Designing a minibinder against molybdenum cofactor biosynthesis protein B

The target was molybdenum cofactor biosynthesis protein B from Bacillus cereus.

Target sequence: MSVTEHKKQAPKEVRCKIVTISDTRTEETDKSGQLLHELLKEAGHKVTSYEIVKDDKESIQQAVLAGYHKEDVDVVLTNGGTGITKRDVTIEAVSALLDKEIVGFGELFRMISYLEDIGSSAMLSRAIGGTIGRKVVFSMPGSSGAVRLAMNKLILPELGHITFELHRQ

The starting binder had 67 residues and two helices: GEESEAERERRRTLPLEERAESEMLRLYAELVRAVGRGASREEAMRKYDAALEKFRIYFRALARLVQ

Here is the predicted structure of the unmutated complex.
Amino acid sequence: MSVTEHKKQAPKEVRCKIVTISDTRTEETDKSGQLLHELLKEAGHKVTSYEIVKDDKESIQQAVLAGYHKEDVDVVLTNGGTGITKRDVTIEAVSALLDKEIVGFGELFRMISYLEDIGSSAMLSRAIGGTIGRKVVFSMPGSSGAVRLAMNKLILPELGHITFELHRQ
Amino acid sequence: GEESEAERERRRTLPLEERAESEMLRLYAELVRAVGRGASREEAMRKYDAALEKFRIYFRALARLVQ
Repeated sequence: MSVTEHKKQAPKEVRCKIVTISDTRTEETDKSGQLLHELLKEAGHKVTSYEIVKDDKESIQQAVLAGYHKEDVDVVLTNGGTGITKRDVTIEAVSALLDKEIVGFGELFRMISYLEDIGSSAMLSRAIGGTIGRKVVFSMPGSSGAVRLAMNKLILPELGHITFELHRQ
Repeated sequence: GEESEAERERRRTLPLEERAESEMLRLYAELVRAVGRGASREEAMRKYDAALEKFRIYFRALARLVQ
């Protein structure tokens, strides 16, 4: 099937869960989660679930799996907990749940972050994407800059097409 | 690097997602080397866009295979 045929058949609306990983944020202070919500809605997608969980492996995994089990969620997007400190456990937590990693997502995120956002500090920023069953999970850093770059450069351009492909069978 | 003829033939017969992944990673490595040599931002962005193009092909192909 051609790229044009896939675009014509892509779902108009992808249903997303947002998970913010933070020990300290509330809905009112969760700027990166709010930005995720805004970017998804601007692209024609829907946020069907949102939660804030602590920087804790089990809490992160439970939030991601809750999204995987919800009928009205196609994609889970996490933000936060992706640095390299002891408390930054999101990459390890999410990686353990993936059936297949989308290789290159973290690398391309770090490079564009280096080139267009935070320079050499990008070397300390981790990101991962992958699949669980017929659903997709992306994890990115919890700053507004990181969210904007990951979403605009990597995730949003492909989100509808990928969800369509995952549901074709 | 220098890929043998046998390796090129094996790569040609791989599934699309594996070929696209391999090519994306090769282009990414070229980008990293160019940045390390002090390439201009314009050259770095051109190489980034090339790697990104292959990533998108890889990503779409991978999505077709997930069960």

The site on the target included a loop (Ile102 to Gly104), a helix bearing Leu108, Met111, Ile112 and Leu115, and a helical stretch where Ile162 and Leu166 lay among charged residues such as Glu158 and Glu165. All structures and outcomes here were computed, and none was tested experimentally.

Each mutant was made from the running best and compared with it. All edits were to the binder, and residues numbered 100 or above belong to the target.

1. Tyr28→Met + Val35→Ile left predicted affinity about the same. In the binder's first helix, Met28 still touched target Glu107, Leu108 and Met111 but lacked the tyrosine's hydrogen bond to the Glu107 backbone. Binder Ile35 kept Tyr114 and lost Met111. The starting design remained the running best.

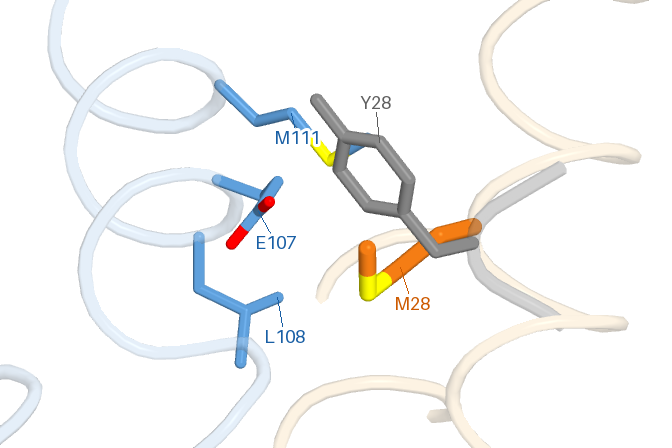
Tyr28→Met is shown with the old side chain in gray, the new one in orange, and target Glu107, Leu108 and Met111 in blue. In every panel, a dashed line is a polar contact in that particular model; the text goes by what most predictions agree on, which may be fewer bonds.

2. Phe59→Leu increased predicted affinity greatly. On the binder's second helix, leucine retained the contacts with target Ile102, Glu158 and Ile162 and gave up Phe138. A lost contact does not explain the gain, though the smaller side chain may have fitted more easily than a rigid ring. This mutant became the running best.

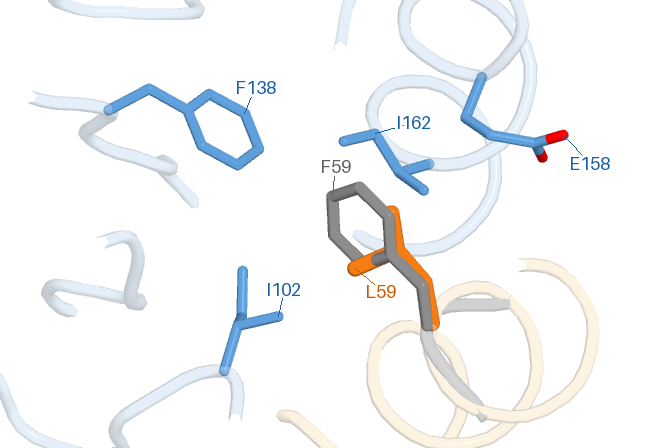
Phe59→Leu is shown among target Ile102, Phe138, Glu158 and Ile162.

3. Phe55→Trp + Val66→Ile outperformed the running best in silico. Binder Trp55 kept the phenylalanine's neighbours, including Ile102, Phe105, Leu108 and Leu154, and its ring NH allowed a hydrogen bond to the Val103 backbone. In the binder's tail, the longer Ile66 reached Lys100 as well as Thr131 and Leu166. Either edit could have helped, and both were carried forward.

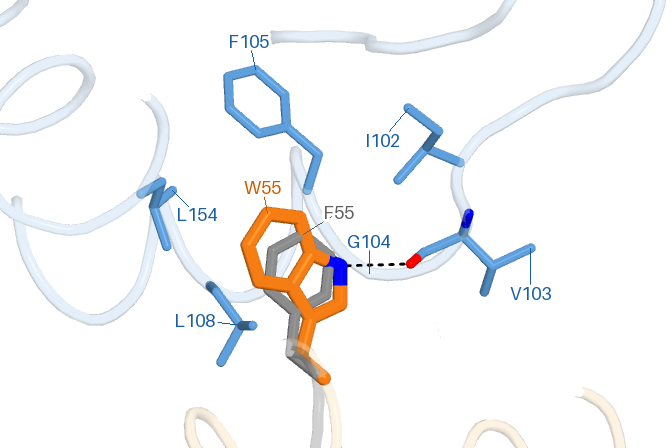
Phe55→Trp is shown with target Ile102 to Phe105, Leu108 and Leu154.

4. With Tyr48→Phe + Ala63→Met, predicted affinity rose. Binder Phe48 lost a hydrogen bond to the Leu108 backbone but stayed against Leu108, Met111 and Ile112. Near the end of the same helix, Met63 kept alanine's contacts with Ile162, Glu165 and Leu166 and extended to Ile102 and Thr131, plausibly filling a largely nonpolar space. Both edits entered the running best, their separate effects unresolved by this mutant.

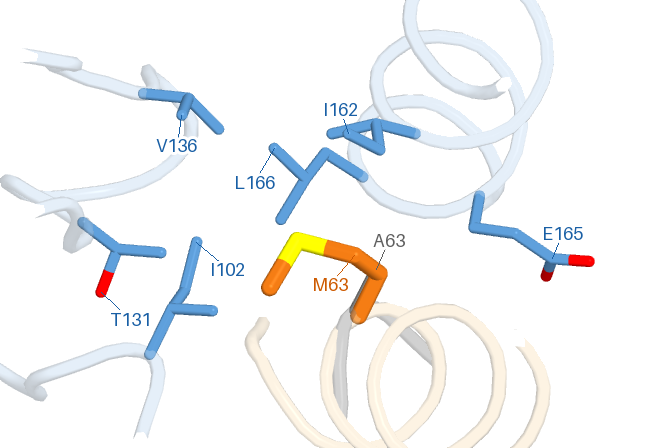
Ala63→Met is shown with target Ile102, Thr131, Ile162, Glu165 and Leu166.

5. Glu21→Arg + Trp55→Phe was predicted to be harmless but no improvement. Binder residue 21 touched Val103 with either charge. Binder Phe55 lost Leu154 and the bond to the Val103 backbone, while salt bridges appeared elsewhere. The tryptophan's bond thus seemed dispensable in this pairing, and the running best was unchanged.

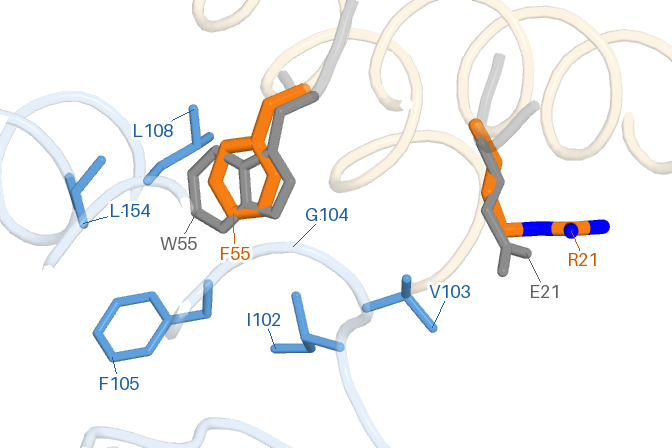
Trp55→Phe and Glu21→Arg are shown around target Ile102 to Phe105, Leu108 and Leu154.

6. Phe48→Leu + Arg60→Tyr slightly underperformed in silico and was not kept. Binder Leu48 exchanged Leu108 for Leu115. Binder Tyr60 gave up the salt bridge to Glu158 and reached Glu165 and the target's Met1, Val3 and His6. The new contacts may not quite have repaid the loss of the charge pair or of the ring at position 48.

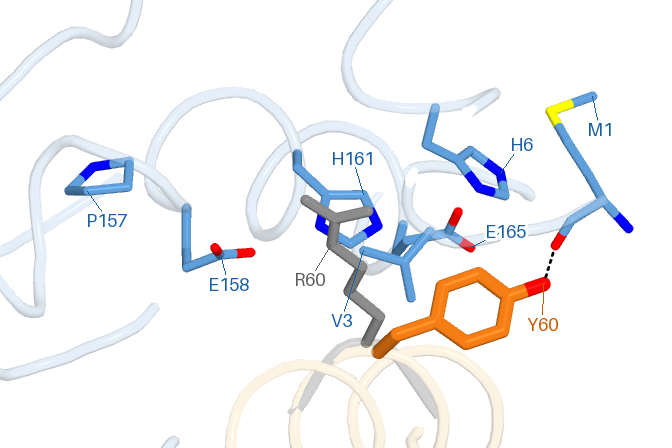
Arg60→Tyr is shown with target Met1, Val3, His6, Glu158, His161 and Glu165.

7. Met63→Phe was expected to give a weaker binder. The ring gained target Val136 but lost Glu165, and binder Tyr58 and Leu62 both came away from Ile102. A bulky, rigid side chain probably disturbed packing that flexible methionine allowed, so Met63 stayed.

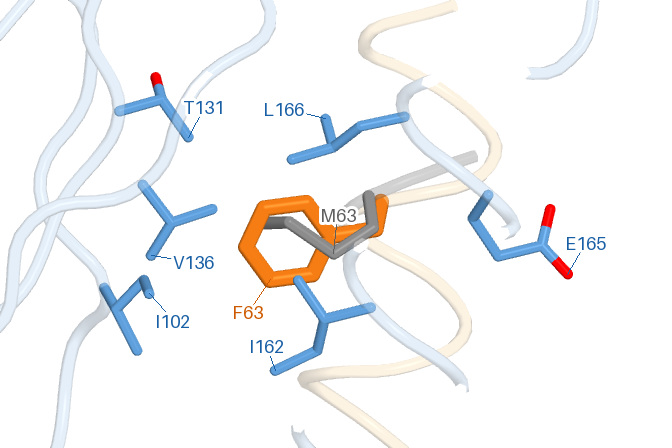
Met63→Phe is shown among target Ile102, Val136, Ile162 and Glu165.

8. Tyr28→Leu + Phe48→Tyr made little difference to predicted affinity. Binder Leu28 lost the Glu107 backbone bond and traded Met111 for Leu108. Binder Tyr48 regained its bond to the Leu108 backbone and added Leu115 and Lys153. The effects may have been small or may have cancelled, and neither edit was kept.

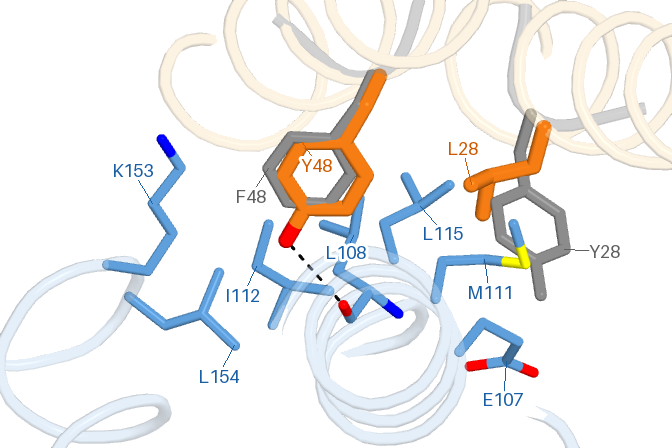
Phe48→Tyr and Tyr28→Leu are shown with target Glu107, Leu108, Met111, Leu115 and Lys153.

9. Arg56→Asn + Met63→Val decreased predicted affinity. The binder's neutral Asn56 made a hydrogen bond to Glu158 in place of a salt bridge, and no longer reached Pro157 or the Lys153 backbone. Its shorter Val63 missed Ile102 and Thr131. Either loss could account for the result, and the pair was dropped.

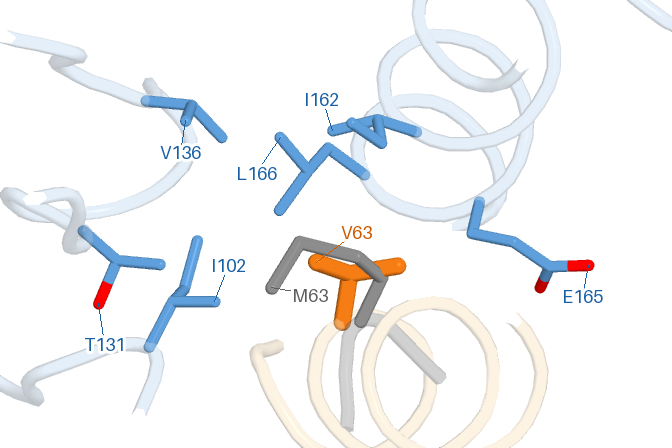
Met63→Val is shown with target Ile102, Thr131, Ile162, Glu165 and Leu166.

10. With Met63→Arg, predicted affinity fell steeply. Arginine formed a salt bridge with Glu165 and a hydrogen bond to target His6, but it abandoned Ile102, Thr131, Ile162 and Leu166 and lay near the like-charged Arg168. Polar contacts were apparently a poor substitute for filling this nonpolar space. The running best stood.

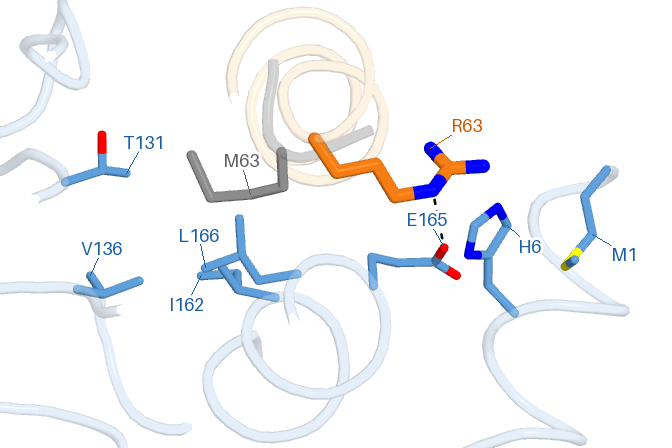
Met63→Arg is shown with target His6, Thr131, Ile162, Glu165 and Leu166.

11. Leu31→Ile + Ile66→Val was predicted to be very harmful and was discarded. Binder Ile31 kept Met111 and added Leu115, but nearby binder Tyr28 lost its hold on Glu107. In the tail, Val66 left Lys100 and Leu166 for Gln169. Isoleucine branches close to the backbone and may have shifted the first helix, although this mutant could not separate the edits.

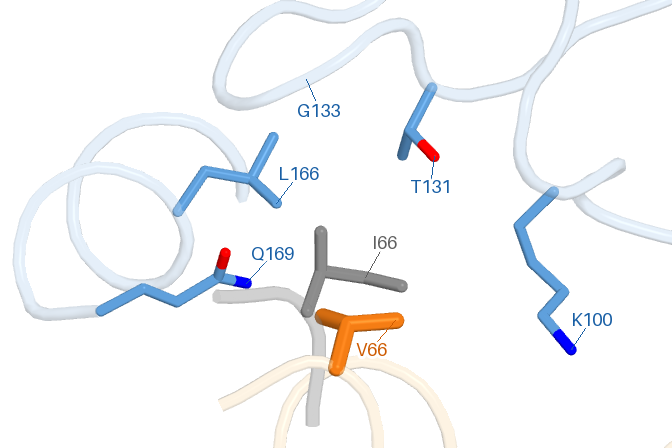
Ile66→Val is shown with target Lys100, Thr131, Leu166 and Gln169.

12. Tyr28→Leu + Met45→Ile underperformed the running best in silico. Binder Leu28 touched only Leu108, losing Glu107 and Met111. Early in the binder's second helix, Ile45 kept Leu115 and Glu116 but fell short of Ile112. Thinner coverage of this target helix was a likely cause, and neither edit was retained.

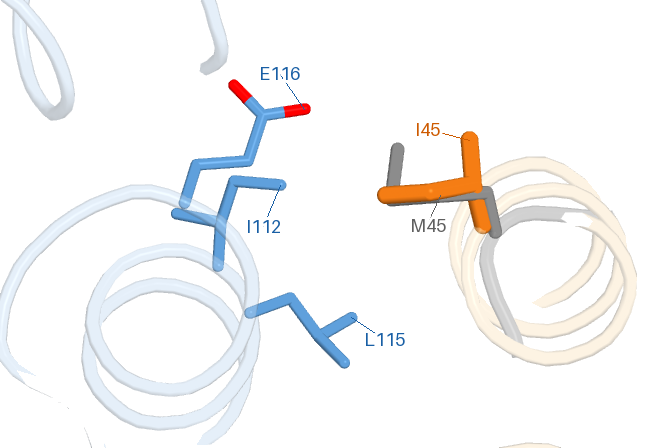
Met45→Ile is shown beside target Ile112, Leu115 and Glu116.

13. Ile66→Val alone left predicted affinity essentially unchanged and was not adopted. Valine lost Lys100 but kept Leu166, and its backbone formed a hydrogen bond to Gln169. This suggested that the large drop in mutant 11 came from Leu31→Ile or from the combination.

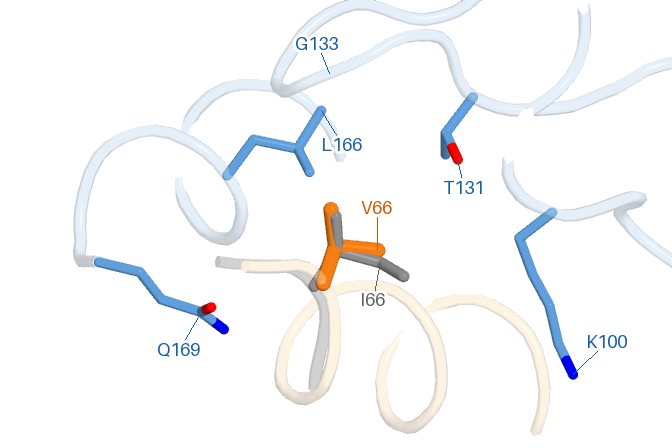
Ile66→Val is shown near target Lys100, Leu166 and Gln169.

14. Met45→Arg was predicted to be harmful. Arginine made a salt bridge with target Glu116 but gave up the nonpolar contacts with Ile112 and Leu115. As at binder position 63, a new charge pair seemed to be worth less than the packing it replaced, and methionine stayed.

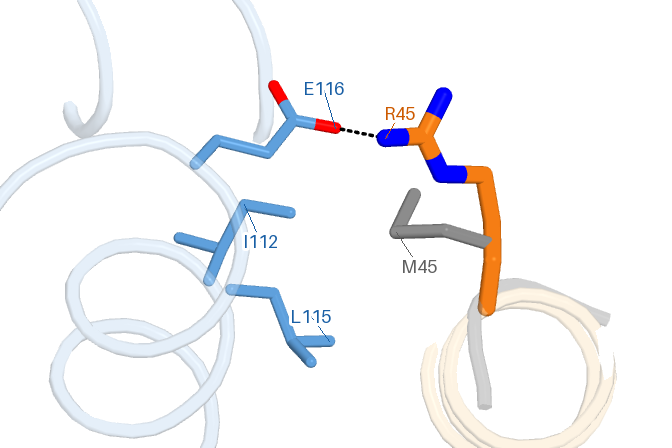
Met45→Arg is shown with target Ile112, Leu115 and Glu116.

15. After Met63→Ala, predicted affinity decreased. Alanine still touched Ile162, Glu165 and Leu166 but could not reach Ile102 or Thr131. This lone reversal, which was not kept, supported the inference that methionine's reach had contributed to the gain in mutant 4.

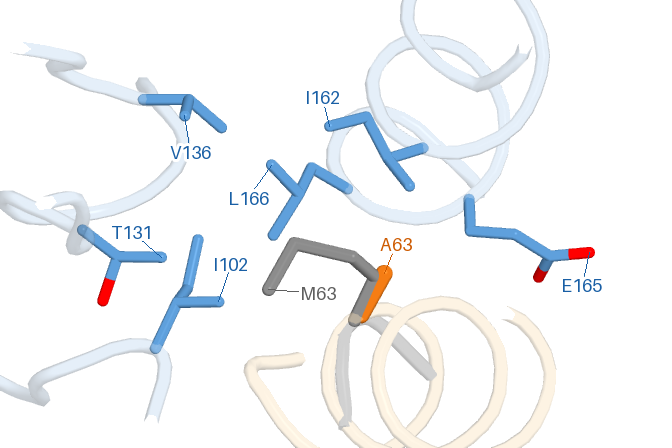
Met63→Ala is shown with target Ile102, Thr131, Ile162, Glu165 and Leu166.

16. Glu21→Arg + Met63→Ala roughly matched the running best in silico, without replacing it. Binder Ala63 again lost Ile102 and Thr131, while binder Arg21 touched Val103 as glutamate had. A new salt bridge from binder Glu9 to Arg168 may have compensated, but the contacts at the edited positions did not explain the difference from mutant 15.

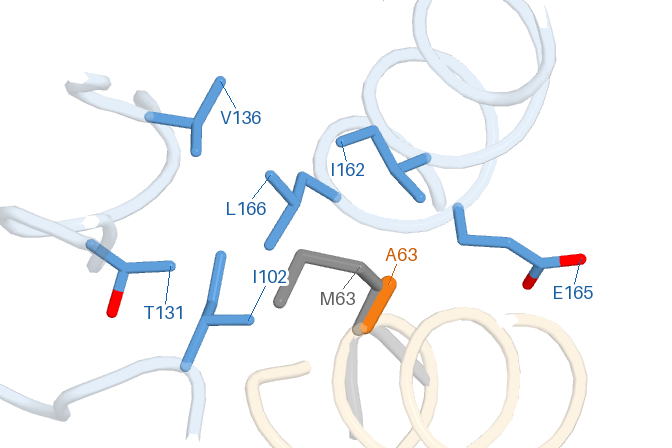
Met63→Ala is shown among target Ile102, Thr131, Val136 and Ile162.

17. Arg64→Asp was expected to make the binder weaker. Late in the second helix, arginine had paired with target Glu165 while lying near Arg168. Aspartate reversed this, pairing with Arg168 and lying near the like-charged Glu165. Binder Leu59 also lost Ile162, and Met63 lost Thr131, so the reversal may have loosened adjacent packing. Arginine was retained.

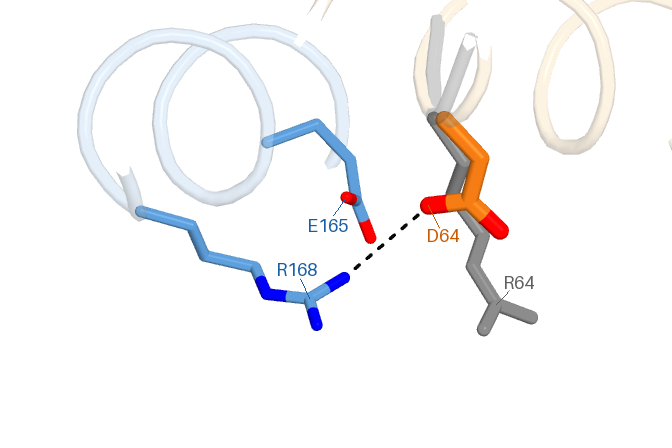
Arg64→Asp is shown with target Glu165 and Arg168.

18. With Leu25→Lys + Tyr28→Leu, predicted affinity held about level. Binder Lys25 only grazed Val103, and Leu28 again exchanged Glu107 and Met111 for Leu108. This part of the first helix appeared tolerant, which hinted that Met45→Ile had been the costlier edit in mutant 12. The running best did not change.

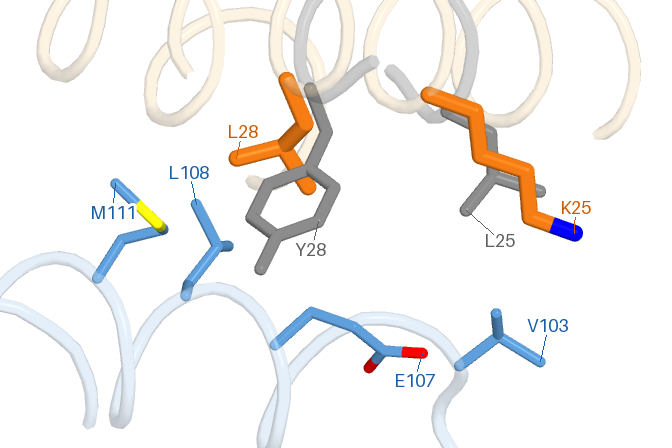
Tyr28→Leu and Leu25→Lys are shown with target Val103, Glu107, Leu108 and Met111.

19. Tyr28→Lys was predicted to be harmless, with no gain, and was not kept. Lysine still lay against Glu107 and Met111, replacing the backbone hydrogen bond with a salt bridge to Glu107. Its closeness to the positive Arg110 may have offset any benefit.

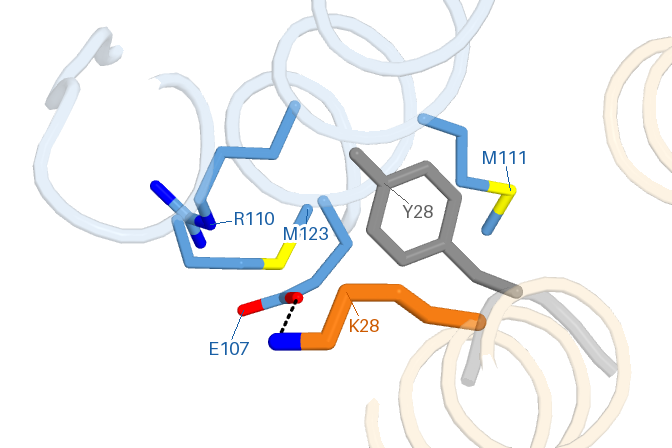
Tyr28→Lys is shown with target Glu107, Arg110 and Met111, the old binder overlaid on the new pose.

The overall best was mutant 4, which carried Tyr48→Phe + Phe55→Trp + Phe59→Leu + Ala63→Met + Val66→Ile. It far outperformed the starting design in silico, and its interface was modelled with confidence.

Final sequence: GEESEAERERRRTLPLEERAESEMLRLYAELVRAVGRGASREEAMRKFDAALEKWRIYLRALMRLIQ

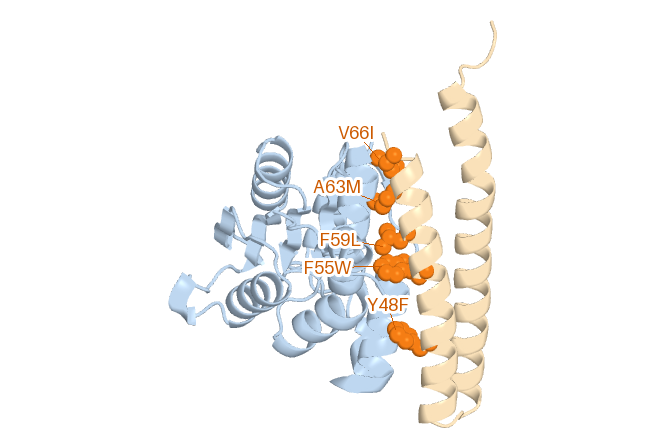
The final complex is shown with the target in pale blue, the binder in pale orange, and side chains that differ from the start as orange spheres.

The predictions favored a binder whose second helix laid well-sized nonpolar side chains against this target. The clearest preferences were near target Ile102 and Ile162: leucine over phenylalanine at binder position 59, and long, flexible methionine at 63. Methionine also suited binder position 45, against Ile112 and Leu115. Aromatic residues at 48 and 55 covered the area around Leu108, with no clear preference among the rings tried, and either isoleucine or valine served at 66.

Beside this core, the predictions favored arginine at binder position 64, facing Glu165. Arginines at 56 and 60, facing Glu158, also looked useful, although they were changed only in paired edits. Binder positions 21, 25 and 28 appeared more forgiving. The changes to avoid were arginine at 45 or 63, phenylalanine or, in most settings, a short side chain at 63, aspartate at 64, and possibly isoleucine at 31 or 45.